# Mutating a minibinder against a DUF4189 protein

The target is a DUF4189 domain-containing protein from Stenotrophomonas.

Target sequence: MRKLVVLALLSALVSCGGSGPKVWRVVAKQGDFHFVEIDERFAGNADVIGRAVADVCKEKRFCFVGVWSSKDRTPSALPMSDDAVATQLASYRQNTSTGLQKLMLKCGRFAGQDESTCFSD

Starting minibinder: QKKKKTRRERLEDELNKKSSDEERAKLFIKLVKERGQDAEEIATLEEAKEMTVEELVAILINL

Backbone model:
Amino acid sequence: MRKLVVLALLSALVSCGGSGPKVWRVVAKQGDFHFVEIDERFAGNADVIGRAVADVCKEKRFCFVGVWSSKDRTPSALPMSDDAVATQLASYRQNTSTGLQKLMLKCGRFAGQDESTCFSD
Amino acid sequence: QKKKKTRRERLEDELNKKSSDEERAKLFIKLVKERGQDAEEIATLEEAKEMTVEELVAILINL
């Protein structure tokens, strides 16, 4: 049995298969507000955005997220500049005390979007 | 000449007119209800009282 343990040294410990670049990142936080940048390749992808905001607010009772593309300038504080308001892709609100989990996408930015449930400037 | 205030700026002005956290939070709740949404799902009165004007406005502009 121990004569075969040489296999255990096999590079599982030296695997360079670590995580690739993140698709999104938290740029800053102010109180319960999180400013998230998403890679521009995914800026039109509501499913990726939904996963991002859910991950950011995981295990938080009270959590707000704004999402911006990496091609734009993600704010690091409130109040947002007029440019940040204009370029925002998504707004997420979570309150586990009330059961709210609501993602709003910017109107006119996503294919097949329900224009009655999006936000605008 | 006049410069038009943005919606963000107008909301900030409205909320800043309130002299207490409670009155500001009540105005926030009223404004959310005027947009046809349930403000208490987003933030209870007590939670809204702890929020800054900038935070409340960030919610209001994304309704």

Every structure and binding outcome described here was computed, and none was measured.

## Trial 1

Mutating binder glutamate 40 to glutamine and glutamate 47 to leucine severely compromised predicted affinity. Glu40 had only grazed target Thr98, but Glu47 had formed a salt bridge with target Arg61, lain against Phe62 and hydrogen-bonded to Asn95. Leucine can make neither polar interaction, which made it the likelier culprit, although the variant could not be placed reliably on the target. The starting design remained the parent.

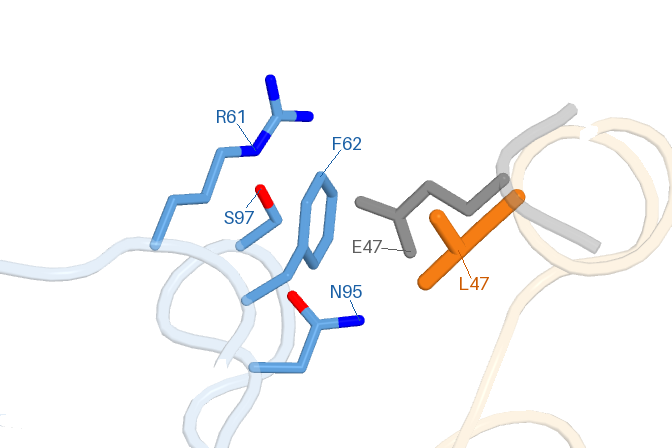
Glutamate 47 to leucine near target Arg61, Phe62 and Asn95, with the old side chain gray, the new one orange and target residues blue. These views use one predicted model apiece and draw its polar contacts as dashes; the text counts only contacts that most of the models share.

## Trial 2

With glutamate 47 to aspartate and glutamate 55 to leucine, predicted affinity fell far below the parent's. The shorter Asp47 kept target Arg61 and Phe62 but missed Asn95, while position 55 held on to target Phe33 and traded Leu78 for Phe64. Binder Ile42 lost Phe64, and Met51 and Ile59 lost Phe33. Leu55 may have disturbed its neighbours' seating on these rings, but the two mutations could not be separated.

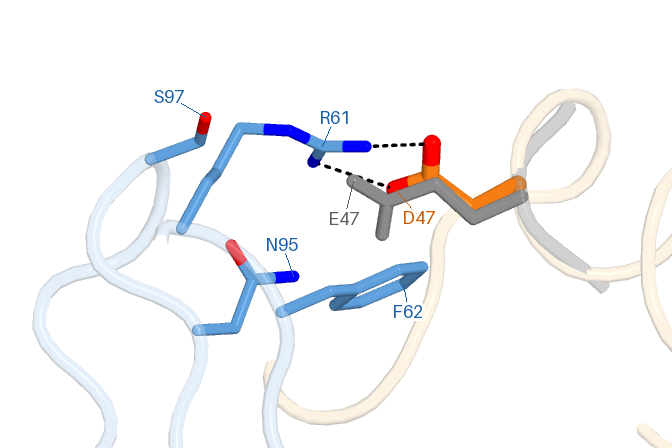
Glutamate 47 to aspartate, with target Arg61, Phe62 and Asn95.

## Trial 3

For arginine 7 to tyrosine with glutamate 47 to glutamine, expected binding was much weaker than the parent's. Arg7 had only brushed target Asp121, and tyrosine found no lasting partner. Gln47 preserved the contacts with target Phe62 and Asn95 but, being neutral, gave up the Arg61 salt bridge; binder Met51 also slipped off Phe33. This suggested that the charge at 47 mattered, though Tyr7 may have contributed.

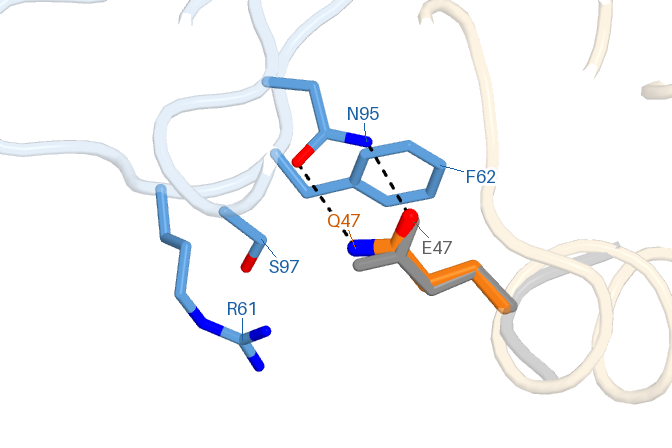
Glutamate 47 to glutamine, with target Arg61, Phe62 and Asn95.

## Trial 4

When glutamate 12 to serine and isoleucine 42 to glutamine were applied, modelled binding weakened sharply. Position 12 lost only a marginal contact with target Pro79. Ile42, a loop residue, had nestled among target Phe64, Arg93 and Leu100, its backbone hydrogen-bonded to Asn95. Glutamine replaced all this with a hydrogen bond to Arg93, and binder Gln37 gained one to target Lys102. These polar contacts were probably poor payment for the lost hydrophobic burial.

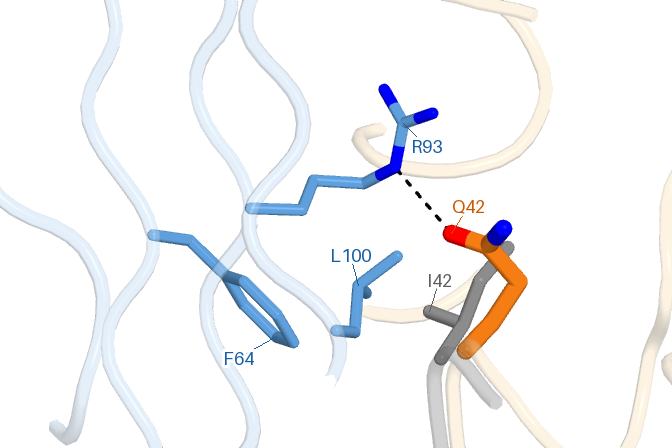
Isoleucine 42 to glutamine, with target Phe64, Arg93 and Leu100.

## Trial 5

Threonine 6 to asparagine and glutamate 55 to tyrosine left a much weaker predicted binder. Thr6 had sat at the fringe, near target Asp82, whereas Glu55, in the binder's fourth helix, had rested against target Phe33 and Leu78. An aromatic ring may have been too bulky there, but no dependable complex emerged to check this against.

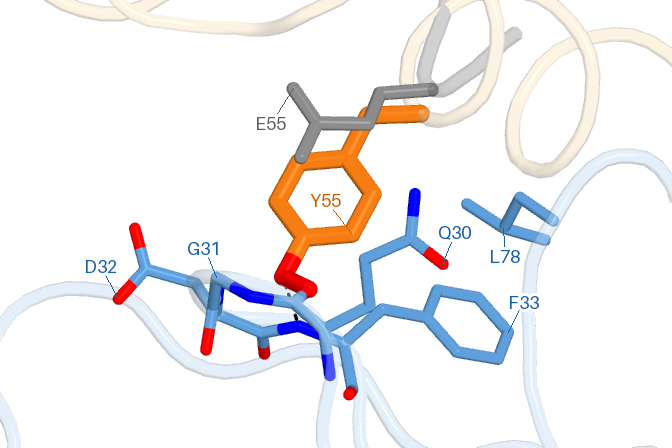
Glutamate 55 to tyrosine, with target Gln30, Phe33 and Leu78.

## Trial 6

Predicted affinity was badly compromised by glutamate 41 to lysine with methionine 51 to serine. Glu41 had leaned on target Leu100 and made a backbone hydrogen bond to Thr98, and Met51 had spanned target Phe33, Phe62 and Phe64. Serine is too small and polar to cover that aromatic patch, a plausible cause, though the charge reversal at 41 could also have hurt. The variant's placement was too uncertain to tell.

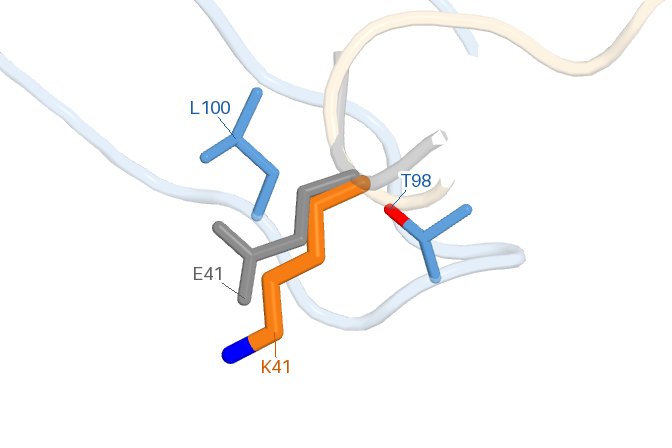
Glutamate 41 to lysine, with target Thr98 and Leu100.

## Trial 7

Glutamate 12 to phenylalanine with glutamate 41 to aspartate diminished predicted affinity relative to the parent. Asp41 kept both the backbone bond to target Thr98 and the contact with Leu100, and Phe12 merely lost a faint touch on target Pro79. The contacts did not explain the decline.

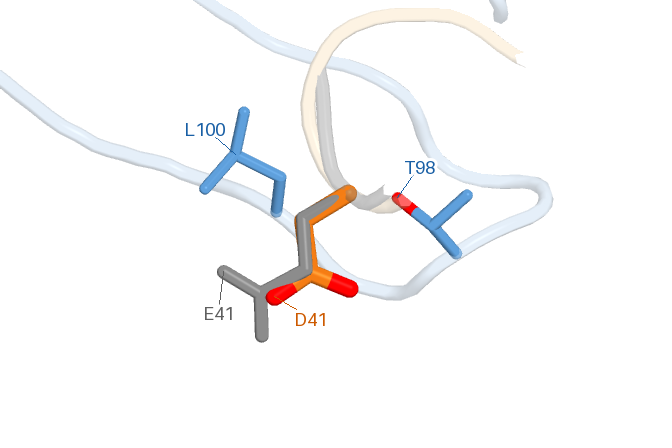
Glutamate 41 to aspartate, with target Thr98 and Leu100.

## Trial 8

The variant with threonine 6 to serine and glutamate 55 to isoleucine was expected to bind more strongly than the parent. Ser6 skimmed target Asp82 as threonine had. Ile55 stayed against target Leu78 but left Phe33, as did binder Met51 and Ile59, so those Phe33 contacts appeared dispensable.

Replacing a carboxylate beside Leu78 with a hydrocarbon may have helped. Hydrophobicity alone seemed insufficient, given the leucine and tyrosine variants, and isoleucine's branched shape perhaps fitted better. Both mutations were carried into the new parent.

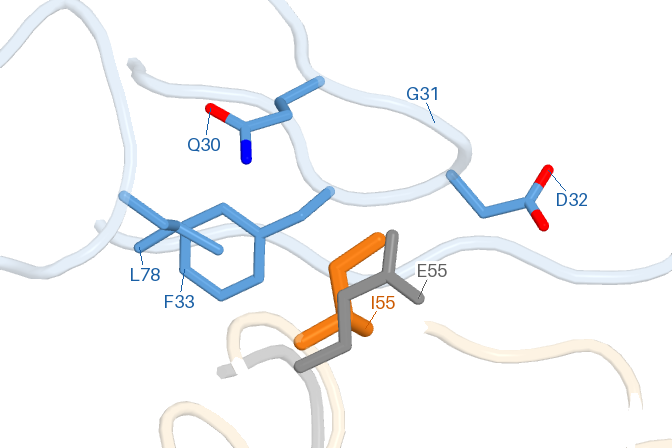
Glutamate 55 to isoleucine, with target Gln30, Phe33 and Leu78.

## Trial 9

Once arginine 8 to lysine and glutamate 54 to glutamine were introduced, computed binding weakened greatly. In the parent, Arg8 of the first helix lay along target Pro79 and Met80 and hydrogen-bonded to the Met80 backbone, while Glu54 contacted target Leu78. Lysine lacks arginine's flat guanidinium group, and glutamine lacks glutamate's charge. Without a trustworthy model of the complex, either could have been responsible.

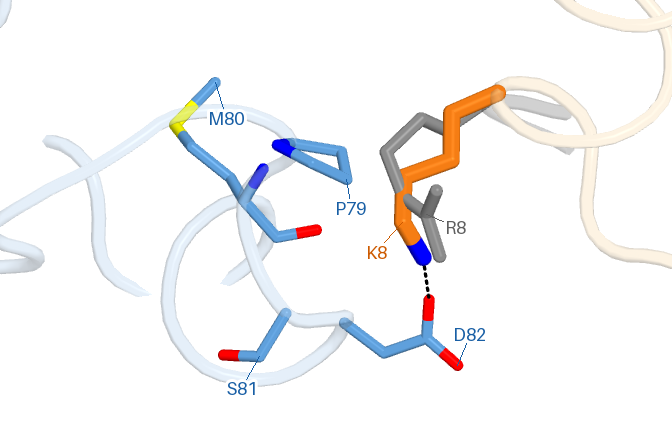
Arginine 8 to lysine, with target Pro79, Met80 and Asp82.

## Trial 10

Isoleucine 61 to asparagine and asparagine 62 to glutamate made the design a far weaker binder in the prediction. At the end of the fourth helix, Ile61 had covered target Met80 and Val85, and Asn62 had hydrogen-bonded to target Gln88 and Ser91 while resting against Phe119. The variant found no well-defined position. A polar group on a hydrophobic patch and a charge beside an aromatic ring could each have been costly.

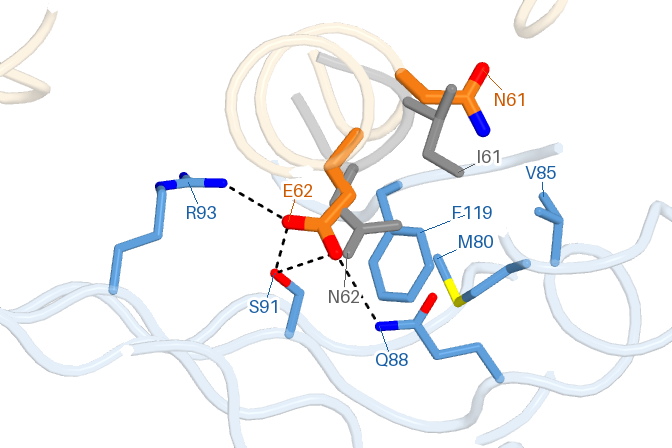
Isoleucine 61 to asparagine and asparagine 62 to glutamate, with target Met80, Val85, Gln88, Ser91 and Phe119.

## Trial 11

Arginine 8 to lysine, this time with isoleucine 61 to methionine, heavily compromised modelled affinity. Lys8 kept the hydrogen bond to the target's Met80 backbone and formed a salt bridge with Asp82, but no longer lay along Pro79 and Met80. Met61 exchanged isoleucine's close fit on target Met80 and Val85 for glancing contacts with Val85, Phe119 and Ser120. Looser packing by these flexible side chains probably outweighed the salt bridge.

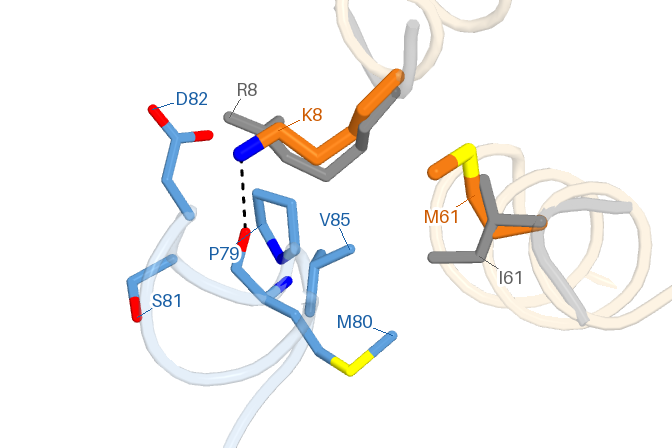
Arginine 8 to lysine and isoleucine 61 to methionine, with target Pro79, Met80, Asp82 and Val85.

## Trial 12

After glutamate 54 to arginine and asparagine 62 to lysine, predicted affinity stood far below the parent's. Long, positive side chains replaced those that had met target Leu78 and the Gln88, Ser91 and Phe119 site, and the binding mode became uncertain. Taken with the glutamate variant, this hinted that position 62 had little tolerance for a long, charged residue, although Arg54 could also have done the damage.

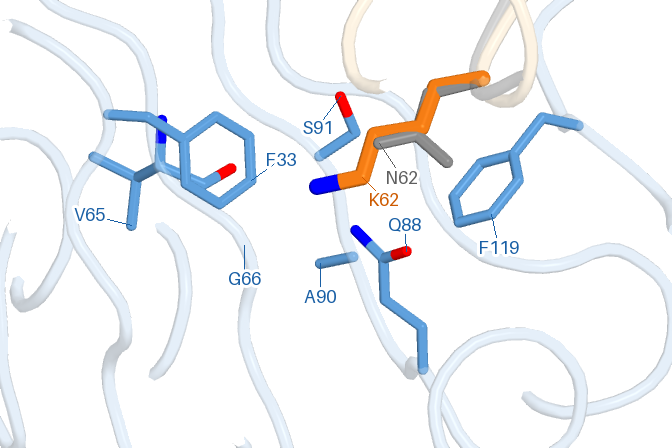
Asparagine 62 to lysine, with the variant laid onto the earlier design's pose near target Gln88, Ser91 and Phe119.

## Trial 13

For glutamate 47 to aspartate with asparagine 62 to threonine, expected binding was stronger than the parent's. Asp47 retained target Arg61, Phe62 and Asn95. Thr62 kept target Ser91 and Phe119 and swapped Gln88 for Arg93, hydrogen-bonding to it through both side chain and backbone. Binder Glu54 gained target Pro79 and Ile55 gained Phe33, while Ile61 lost Met80.

Threonine's small size and hydroxyl seemed well suited to this partly polar, partly aromatic site, though its effect was not isolated. Aspartate was evidently acceptable at 47 here, which cast more suspicion on Leu55 in trial 2. This variant became the parent.

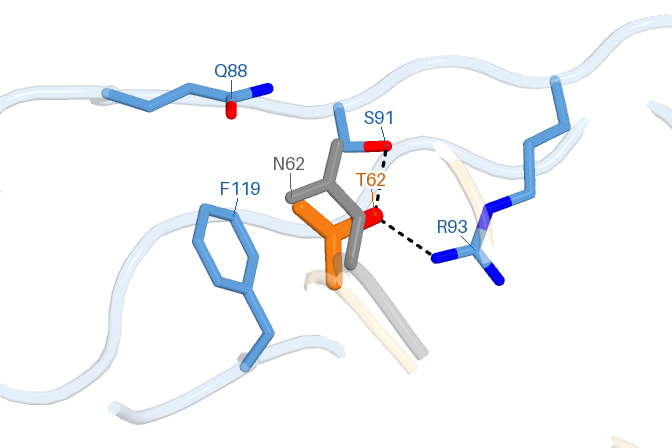
Asparagine 62 to threonine, with target Gln88, Ser91, Arg93 and Phe119.

## Trial 14

Applying isoleucine 42 to leucine and glutamate 54 to methionine weakened computed binding drastically. Ile42 had occupied the site formed by target Phe64, Arg93 and Leu100, and Glu54 had lain against target Leu78 and Pro79. Leucine branches differently from isoleucine and may have fitted poorly, or losing the acid at 54 may have mattered. No credible arrangement of the complex was available to decide.

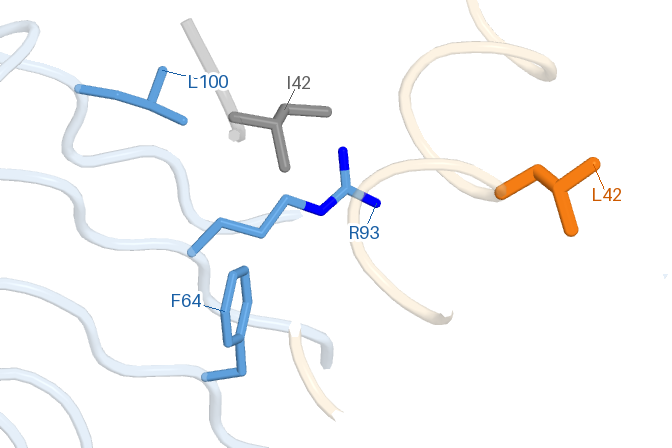
Isoleucine 42 to leucine, with the variant laid onto the earlier design's pose near target Phe64, Arg93 and Leu100.

## Trial 15

Isoleucine 29 to tyrosine and isoleucine 61 to valine produced a stronger predicted binder. Position 29, in the second helix, made no sustained target contact before or after. Val61 kept target Val85, which binder Arg8 now also reached. Meanwhile Asp47 lost its bond to target Asn95, Ile55 left Phe33, and Thr62 lost its backbone bond to Arg93.

Valine, still branched and hydrophobic but smaller, may have made room for Arg8, or Tyr29 may have acted through the binder's fold; the contacts did not clearly account for the gain. Both mutations joined the parent.

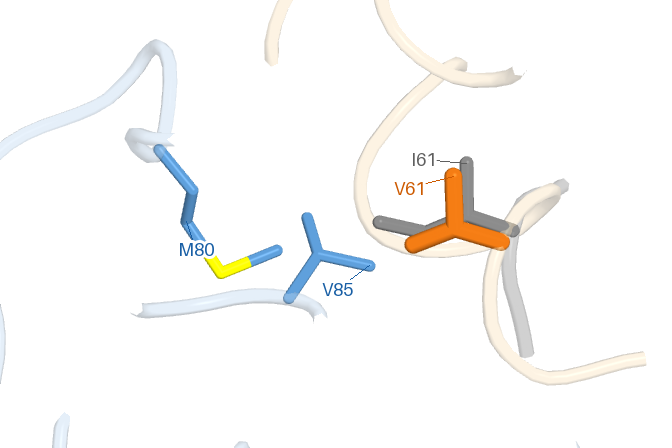
Isoleucine 61 to valine, with target Met80 and Val85.

## Trial 16

Glutamate 41 to histidine with isoleucine 42 to proline compromised predicted affinity severely. Both residues came away from the target, giving up Thr98, Leu100, Phe64, Arg93 and Asn95. Proline restricts the backbone and has no amide hydrogen to donate, so it may have reshaped the loop.

Binder Ala43 shifted from target Phe62 to Thr98, Gln37 lost Arg93, and Arg8 lost Val85. New interactions, of binder Asp47 with target Asn95 and binder Glu50 with target Arg61, apparently did not compensate.

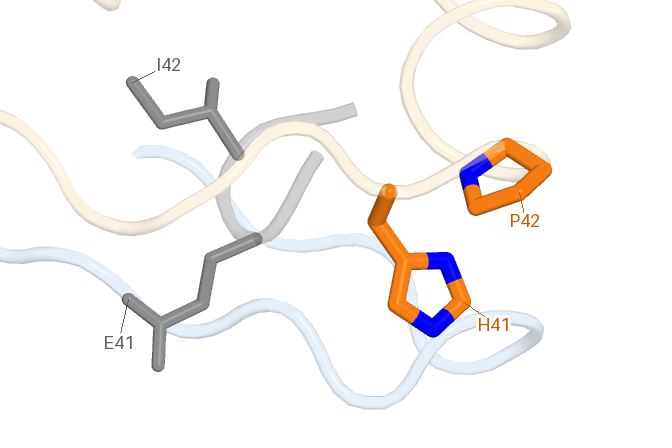
Glutamate 41 to histidine and isoleucine 42 to proline, with the old binder laid onto the new pose and no target residue close enough to draw.

## Trial 17

With alanine 43 to asparagine and glutamate 54 to methionine, modelled affinity dropped well below the parent's. Asn43 still met target Phe62, and Met54 still met Leu78 and Pro79, although binder Thr62 lost its hydrogen bond to target Arg93. These small changes hardly explained so large a fall. Every variant lacking Glu54 had fared badly, but always alongside another mutation.

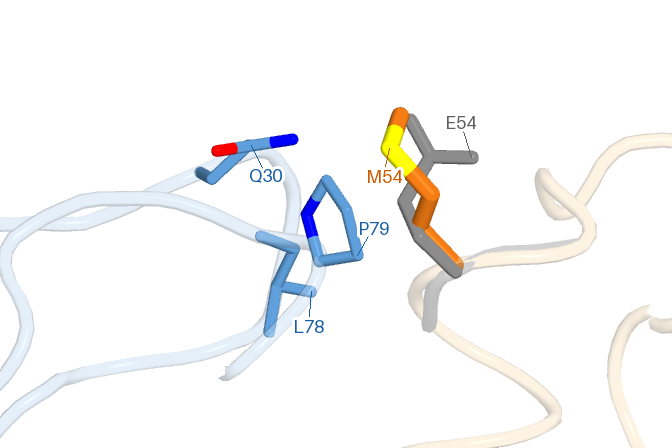
Glutamate 54 to methionine, with target Gln30, Leu78 and Pro79.

## The final design

The best design was that of trial 15, carrying Ser6, Tyr29, Asp47, Ile55, Val61 and Thr62. It was predicted to bind far better than the starting design, with a confidently modelled interface.

Final sequence: QKKKKSRRERLEDELNKKSSDEERAKLFYKLVKERGQDAEEIATLEDAKEMTVEILVAILVTL

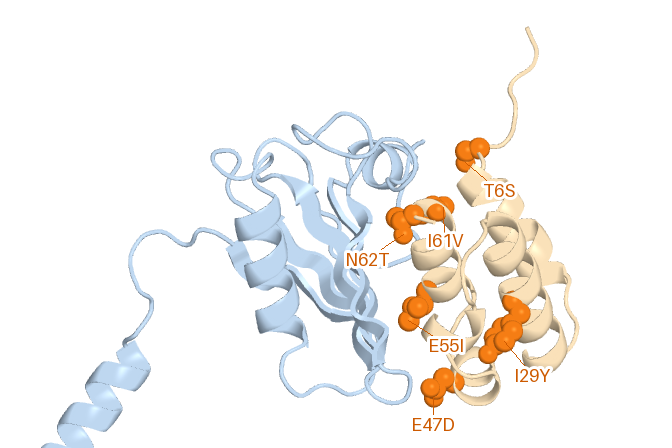
The whole final complex, with the target pale blue, the binder pale orange and side chains that differ from the start as orange spheres.

## What the target wants from a binder

Because mutations came in pairs, each preference is an inference. The predictions favored hydrophobic cover for the target's Phe62, Phe64 and Leu100, supplied by binder Ile42, Ala43, Met51 and Ile59. Around it they favored an acid at binder position 47 facing target Arg61, and a Glu41–Ile42 loop whose backbone bonded to target Thr98 and Asn95.

Along the binder's fourth helix, they favored compact, branched side chains: Ile55 on target Leu78, Val61 on Val85, and Thr62 hydrogen-bonding to Ser91 and Arg93 beside Phe119. Binder Arg8, engaging target Met80, Asp82 and Val85, and binder Glu54, against Leu78 and Pro79, seemed best left alone.

The predictions disfavored replacing Ile42, even with leucine, shrinking Met51 to serine, and neutralizing position 47. They also went against leucine or tyrosine at 55, asparagine or methionine at 61, and long, charged residues at 62. Fit appeared to matter more than added contacts, since variants that gained a hydrogen bond or salt bridge while losing close packing were predicted to bind much more weakly.